# Edits to a minibinder against a bacterial YdhG-like domain-containing protein

The target was a bacterial YdhG-like domain-containing protein.

Target sequence: MSNKKKVDEFLEKLDHPLKKEMAALRDVIMKASPEITEDVKWGGPSFYYKGDMATFGPRVKDAAVLVFHKAEGLGAGEVLEPASKGKAYAKFRSMAEVEAKSDDLQTIVRQWMQLMDKS

Starting binder: SKEDAQEVQNLLHRVFPNDPEGADILWVLIEEVIRDGQRRGKTNEEIIQHAERLFNQAMKYAGVSEEERRRHLREFRRLMQKLLQ

Here is the predicted structure of the unmutated complex.
Amino acid sequence: MSNKKKVDEFLEKLDHPLKKEMAALRDVIMKASPEITEDVKWGGPSFYYKGDMATFGPRVKDAAVLVFHKAEGLGAGEVLEPASKGKAYAKFRSMAEVEAKSDDLQTIVRQWMQLMDKS
Amino acid sequence: SKEDAQEVQNLLHRVFPNDPEGADILWVLIEEVIRDGQRRGKTNEEIIQHAERLFNQAMKYAGVSEEERRRHLREFRRLMQKLLQ
Repeated sequence: MSNKKKVDEFLEKLDHPLKKEMAALRDVIMKASPEITEDVKWGGPSFYYKGDMATFGPRVKDAAVLVFHKAEGLGAGEVLEPASKGKAYAKFRSMAEVEAKSDDLQTIVRQWMQLMDKS
Repeated sequence: SKEDAQEVQNLLHRVFPNDPEGADILWVLIEEVIRDGQRRGKTNEEIIQHAERLFNQAMKYAGVSEEERRRHLREFRRLMQKLLQ
């Protein structure tokens, strides 16, 4: 089964009030570059570019939550909130919020790619 | 307490010894499950059940057998009950 099919099936089966928002966020991330790959890891859809970049937390019910694995050097607008272990959350509570923050999210994804290209 | 949280983290690292980054991601997600549940007024039992589903999914993805998962979930539950009391 392809990784696209694994993520598709995961989201289809997911009982989450914001799963349409999660699907939209997946599209925003994947459109940032054809070199980004996806899989299901740690119980959620995960996005990779030369390292694990971000992972959805599908059991957090009041938001569509992405955890960025390394926060250092990332930031656009006020999208990222600090988390433990040098990580950050990006939280989206509605489709309107996804749309409003999508350009900033893509900027963060491209920042990740630039950091990984230099390391 | 911080000590109780560290015991949960130690369990995650023992279950995923070859993926310490993944164990840290799992802990960060569990932290948000706790915060979300407390913010929404959920009981500790509801929060623990939510966190158990997350941990079980991570173990299934990593190929941990059902028997081993049951054992780890029993310990996880005990530590989470201690953490949240």

All structures and changes in binding described here were predicted, not measured.

## Trial 1: Phe16Asp + Glu21Leu + Arg35Val

In the starting binder, the first template, loop residue Phe16 made no steady target contact. On helix 2, Glu21 hydrogen-bonded to target His69 and salt-bridged target Lys87, while Arg35 grazed target Tyr89. Together the edits were predicted to weaken binding greatly. No reliable pose emerged, so contacts could not explain the loss.

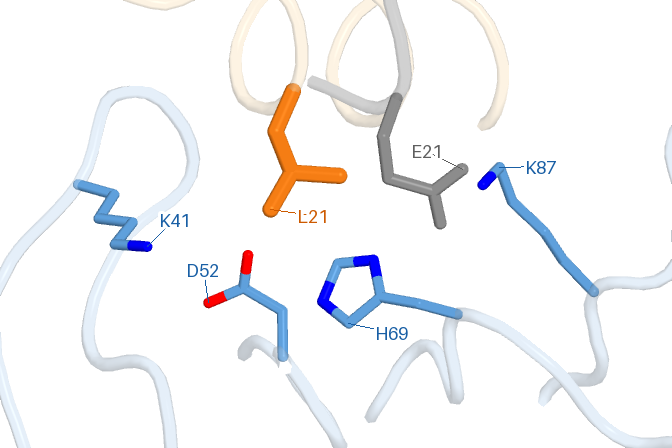
Glu21Leu (old side chain gray, new orange) with target Lys41, Asp52, His69 and Lys87 (blue). The close-ups each come from a single predicted structure, whose polar contacts are dashed; the description keeps to bonds found in a majority of the models.

## Trial 2: Val28Leu + Arg40Met + Leu54Ile

Val28, on binder helix 2, sat against target strand residues Val67, Ser84, Lys87 and Tyr89. Arg40 brushed target Lys61 and Asp62, and Leu54, on helix 3, leaned on target Arg59. With these edits made, predicted binding went down. Leu28 traded target Val67 and Ser84 for Ala83, while the other two changed little. Leucine may have fitted less well, though it was not tested alone.

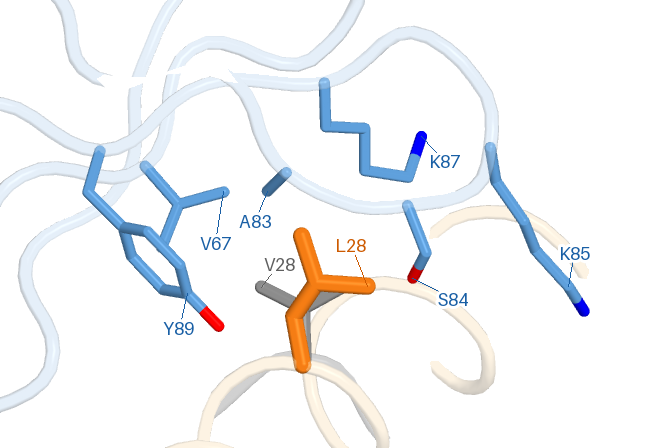
Val28Leu with target Val67, Ala83, Ser84, Lys85, Lys87 and Tyr89.

## Trial 3: Val28Ser

Here a small polar residue replaced binder Val28 against the target's strands. Set against the template, computed binding came out worse. Ser28 kept its backbone hydrogen bond to target Tyr89 but none of the packing, suggesting that valine's nonpolar surface mattered.

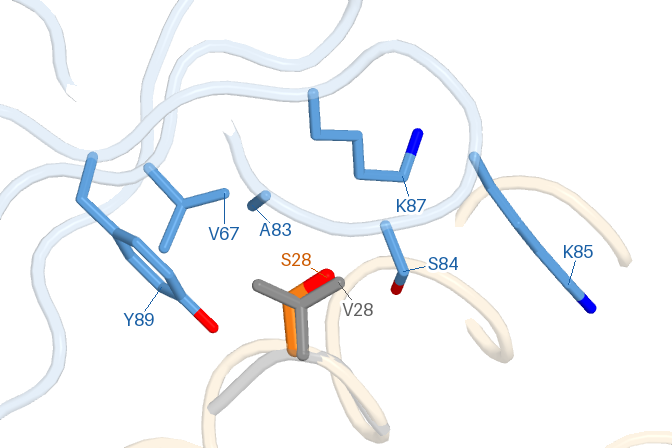
Val28Ser with target Val67, Ala83, Ser84, Lys85, Lys87 and Tyr89.

## Trial 4: Glu21Gln

This edit kept the size of binder Glu21, partner to target His69 and Lys87, but removed its charge. The variant's modelled binding was weaker than the template's. Gln21 only skimmed target Lys87, with the salt bridge and hydrogen bond both gone, so the carboxylate was probably what this site favored.

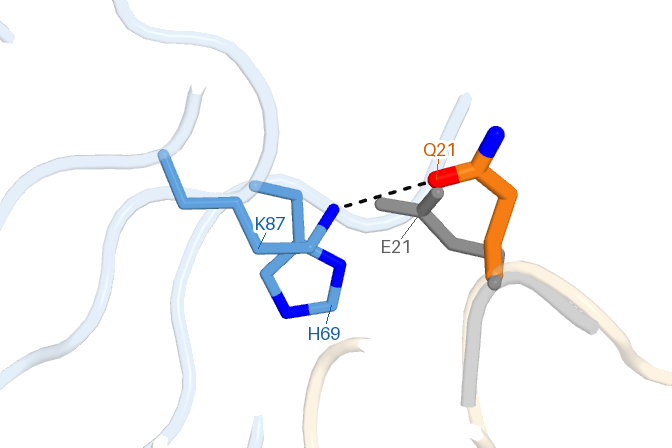
Glu21Gln with target His69 and Lys87.

## Trial 5: Val28Asp

Aspartate put a charge where binder Val28 had rested on target Val67, Ser84, Lys87 and Tyr89. Predicted affinity appeared far lower than the template's. Asp28 packed only against target Lys87, and binder Asp19 and Glu21 lost their polar links to the target. The cost of stripping water from a carboxylate likely unsettled the neighboring interface too.

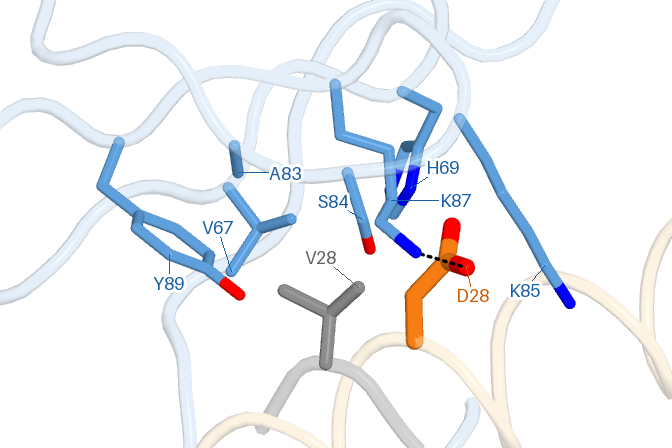
Val28Asp with target Val67, His69, Ala83, Ser84, Lys85, Lys87 and Tyr89.

## Trial 6: Leu29Met

Leu29, on binder helix 2, lay against target Gly57 and Val67. The edit brought a large gain in predicted affinity, and this variant became the template. Met29 kept both contacts and added target Thr55 and Pro58. Its longer, unbranched chain probably followed the surface where leucine could not.

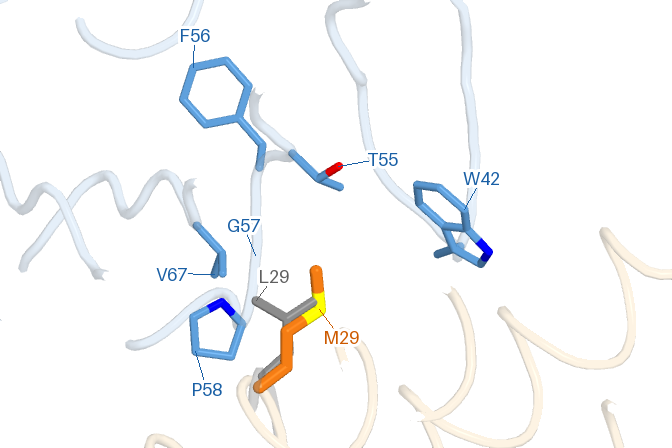
Leu29Met with target Trp42, Thr55, Phe56, Gly57, Pro58 and Val67.

## Trial 7: Tyr61Glu

Tyr61, on binder helix 3, rested on target Val40 and Gly43. Glutamate there was predicted to weaken binding. Glu61 only grazed target Trp42 and Gly43, apparently giving up the ring's packing without finding a charged partner.

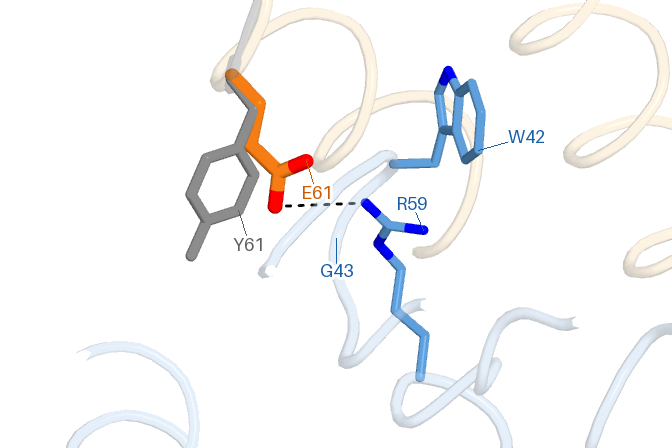
Tyr61Glu, with the old binder laid onto the new pose, and target Trp42, Gly43 and Arg59.

## Trial 8: Glu21Asp + His50Tyr + Ala58Tyr

Binder Glu21 held target His69 and Lys87. On helix 3, His50 hydrogen-bonded to the backbone of target Pro58, and Ala58 just reached target Trp42. With all three replaced, predicted binding stayed put, and the template was kept. Asp21 preserved the hydrogen bond and salt bridge, suggesting that a shorter acid could serve. Tyr50 lost steady contact while Tyr58 packed against target Trp42, changes that may have cancelled.

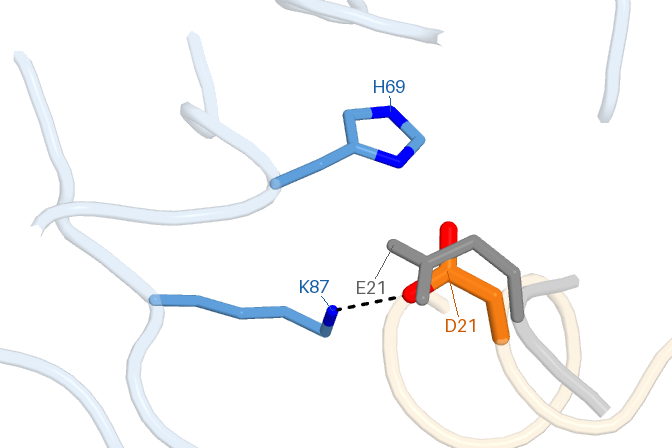
Glu21Asp with target His69 and Lys87.

## Trial 9: Ile25Leu

Ile25, on binder helix 2, nestled among target Trp42, Val67, His69 and Lys87. Against the template, computed binding came out equivalent, and the edit was not retained. Leu25 kept those partners and added target Thr55, so the site seemed indifferent to where the side chain branched.

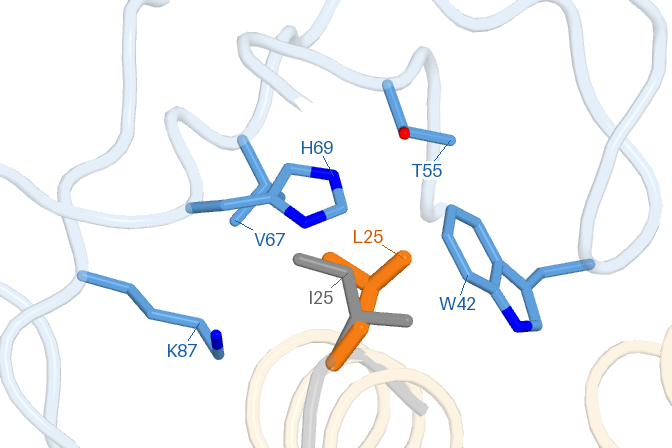
Ile25Leu with target Trp42, Thr55, Val67, His69 and Lys87.

## Trial 10: Glu32Ile

Glu32, on binder helix 2, touched target Pro58 and Tyr89 and salt-bridged Lys91, but lay near the target's like-charged Glu81. This variant's modelled binding was on par with the template's, and it was set aside. Ile32 packed only against target Tyr89. Relief from repulsion may have offset the lost salt bridge.

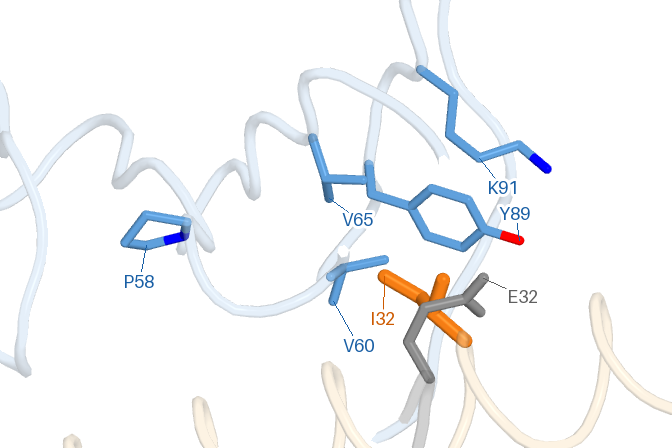
Glu32Ile with target Pro58, Val60, Val65, Tyr89 and Lys91.

## Trial 11: Glu31Tyr + Arg35Val + Arg39Asp

Along binder helix 2, Glu31 hydrogen-bonded to target Ser84, Arg35 salt-bridged target Glu81, and Arg39 sat near target Lys91. Predicted affinity appeared much lower than the template's. None of the new residues held a steady contact. Losing the polar links was a plausible cause, but no single edit could be blamed.

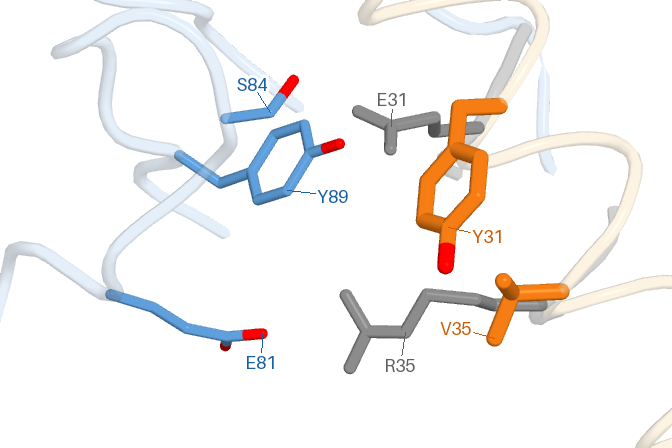
Glu31Tyr + Arg35Val with target Glu81, Ser84 and Tyr89.

## Trial 12: Ile25Leu + Glu32Tyr + His50Arg

Binder Ile25 lay by target Trp42 and His69, Glu32 paired with target Lys91, and His50 bonded to the backbone of target Pro58. Predicted affinity was neither gained nor lost, so the template stood. Leu25 again added target Thr55, Tyr32 spread over target Pro58, Val60, Val65 and Tyr89, and Arg50 bonded to the backbone of target Arg59. The new contacts perhaps only repaid those lost.

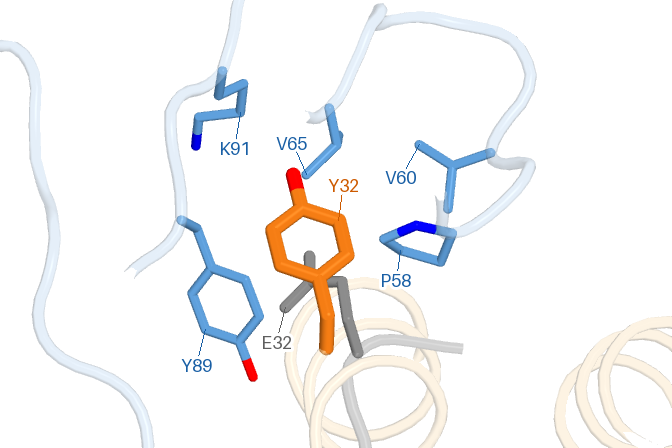
Glu32Tyr with target Pro58, Val60, Val65, Tyr89 and Lys91.

## Trial 13: Leu54His

Leu54, on binder helix 3, leaned on target Pro58. Histidine was predicted to leave binding about unchanged and was not kept. His54 settled against target Arg59 instead, seemingly exchanging one loop contact for another of similar worth.

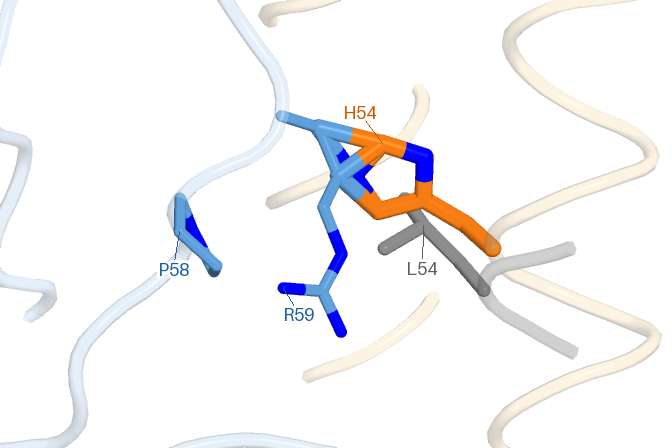
Leu54His with target Pro58 and Arg59.

## Trial 14: Asp19Asn + Leu54Val + Tyr61Glu

Asp19, in a binder loop, packed against and hydrogen-bonded to target Trp42. Leu54 touched target Pro58, and Tyr61 target Val40 and Gly43. With these edits made, predicted binding went up, and all three entered the template.

The pose shifted: Asn19 kept the hydrogen bond, Val54 lay against target Arg59, and Glu61 salt-bridged that same arginine. Tyr61Glu alone had been unfavorable and formed no such bridge, so its companions may have helped it reach a partner. The credit belonged to the combination.

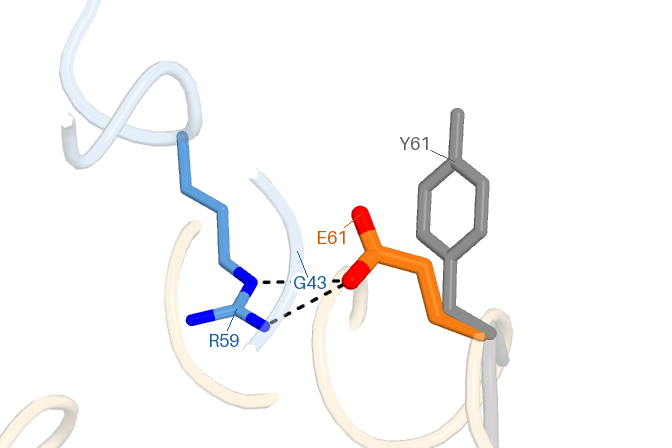
Tyr61Glu, with the old binder laid onto the new pose, and target Gly43 and Arg59.

## Trial 15: Glu21Met + Leu26Tyr + Glu61Ser

Binder Glu21 engaged target Trp42, His69 and Lys87. Leu26, on helix 2, brushed target Arg59, which Glu61 salt-bridged. Against the template, computed binding came out far worse. The pose moved, with Met21 and Tyr26 both on target Trp42 and Ser61 making no steady contact. Removing both salt bridges was the likeliest cause, though the bulkier Tyr26 may have contributed.

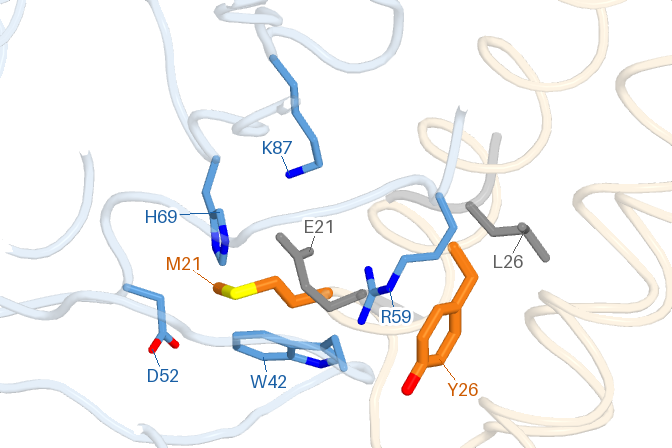
Glu21Met + Leu26Tyr with target Trp42, Asp52, Arg59, His69 and Lys87.

## Trial 16: Glu32Val

Binder Glu32 still touched target Tyr89 and salt-bridged Lys91, but now lay near the target's acidic Asp62. This variant's modelled binding was stronger than that of the template, which it replaced. Val32 packed against target Val65 and Tyr89, and binder Asp36 gained packing with target Lys91. A compact nonpolar residue probably suited this patch while avoiding repulsion. Isoleucine and tyrosine had brought no gain in the earlier template, so the benefit may have depended on size, pose or both.

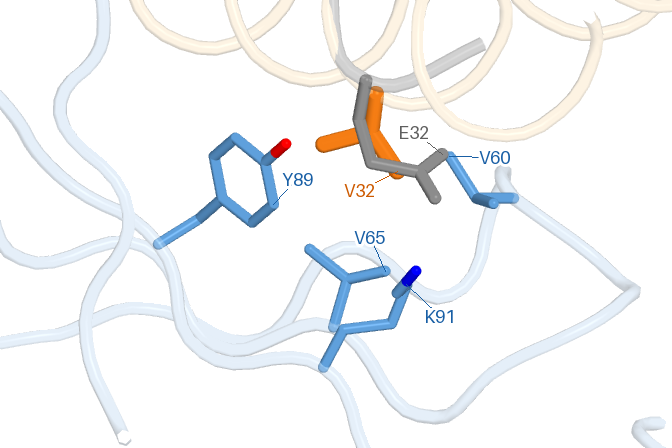
Glu32Val with target Val60, Val65, Tyr89 and Lys91.

## Trial 17: Asn19Gln + Met29Arg + Val54Ile

Binder Asn19 hydrogen-bonded to target Trp42, Met29 covered target Gly57, Arg59 and Val60, and Val54 shared the last two. Predicted affinity appeared lower than the template's. Gln19 and Ile54 scarcely reached the target, while Arg29 bonded to the backbone of target Trp42 and Phe56. Those bonds may not have paid for burying a charge, though the edits were not separated.

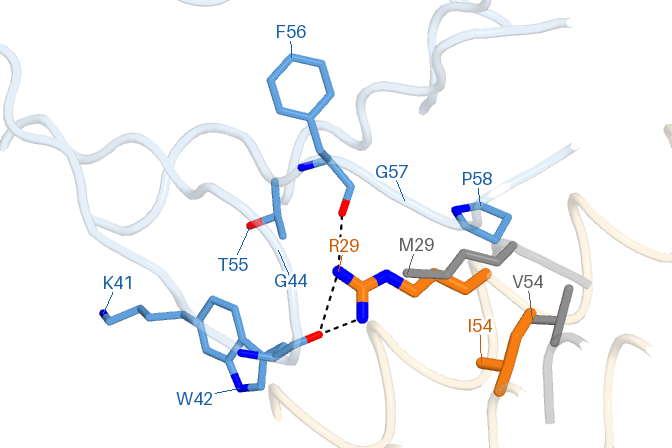
Met29Arg + Val54Ile with target Lys41, Trp42, Gly44, Thr55, Phe56, Gly57 and Pro58.

## Trial 18: Met29Phe + Arg35Glu + Asp36Glu

On binder helix 2, Met29 lay along the target's Gly57 loop, Arg35 touched target Tyr89 and bonded to the backbone of Pro82, and Asp36 salt-bridged target Lys91 and Arg93. The edits brought a large loss of predicted affinity. Yet Phe29 packed broadly, Glu36 kept both bridges, and Glu35 paired with target Lys91. The contacts did not readily explain this, although Glu35 sat near the target's like-charged Glu81.

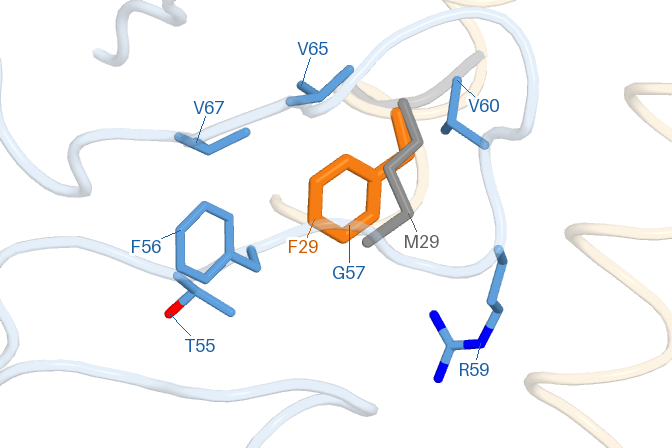
Met29Phe with target Thr55, Phe56, Gly57, Arg59, Val60, Val65 and Val67.

## Trial 19: His50Ile

His50, on binder helix 3, now only skimmed target Val60, Lys61 and Asp62. Isoleucine was predicted to leave binding essentially unchanged and was not kept. Ile50 made no steady contact, suggesting that this position was peripheral.

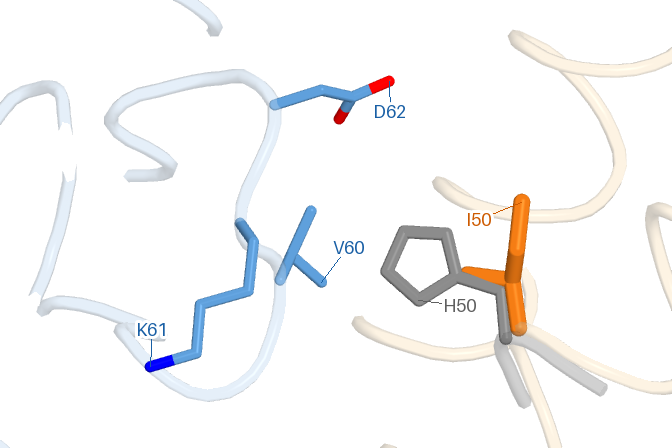
His50Ile with target Val60, Lys61 and Asp62.

## The resulting design

The best design carried Asp19Asn + Leu29Met + Glu32Val + Leu54Val + Tyr61Glu and was predicted to bind far better than the starting binder.

Final binder: SKEDAQEVQNLLHRVFPNNPEGADILWVMIEVVIRDGQRRGKTNEEIIQHAERVFNQAMKEAGVSEEERRRHLREFRRLMQKLLQ

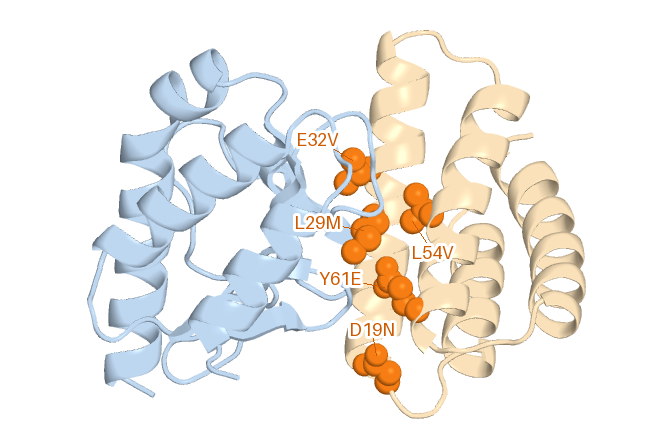
The whole final complex, target pale blue and binder pale orange, with side chains that differ from the start as orange spheres.

## What this target wanted from a binder

The predictions favored a nonpolar stripe along binder helix 2, facing the target's strands and Gly57 loop: isoleucine or leucine at 25, valine at 28, flexible methionine at 29 and, in the final pose, valine at 32.

Around that stripe they favored an acid at binder position 21 for target His69 and Lys87. Combined edits also supported keeping binder Glu31 by target Ser84, and Arg35 by target Glu81 and Pro82. Binder Asn19, Val54 and Glu61 were favored as a set, engaging target Trp42 and Arg59, while position 50 tolerated varied side chains.

The predictions argued against serine and especially aspartate at binder position 28, an uncharged residue at 21, and Glu61 without its companions. Arginine or phenylalanine at 29, and replacements of Arg35, appeared only in unfavorable combinations. Extra contacts alone did not ensure better predicted binding; matching a side chain's shape and charge to its site seemed to matter more.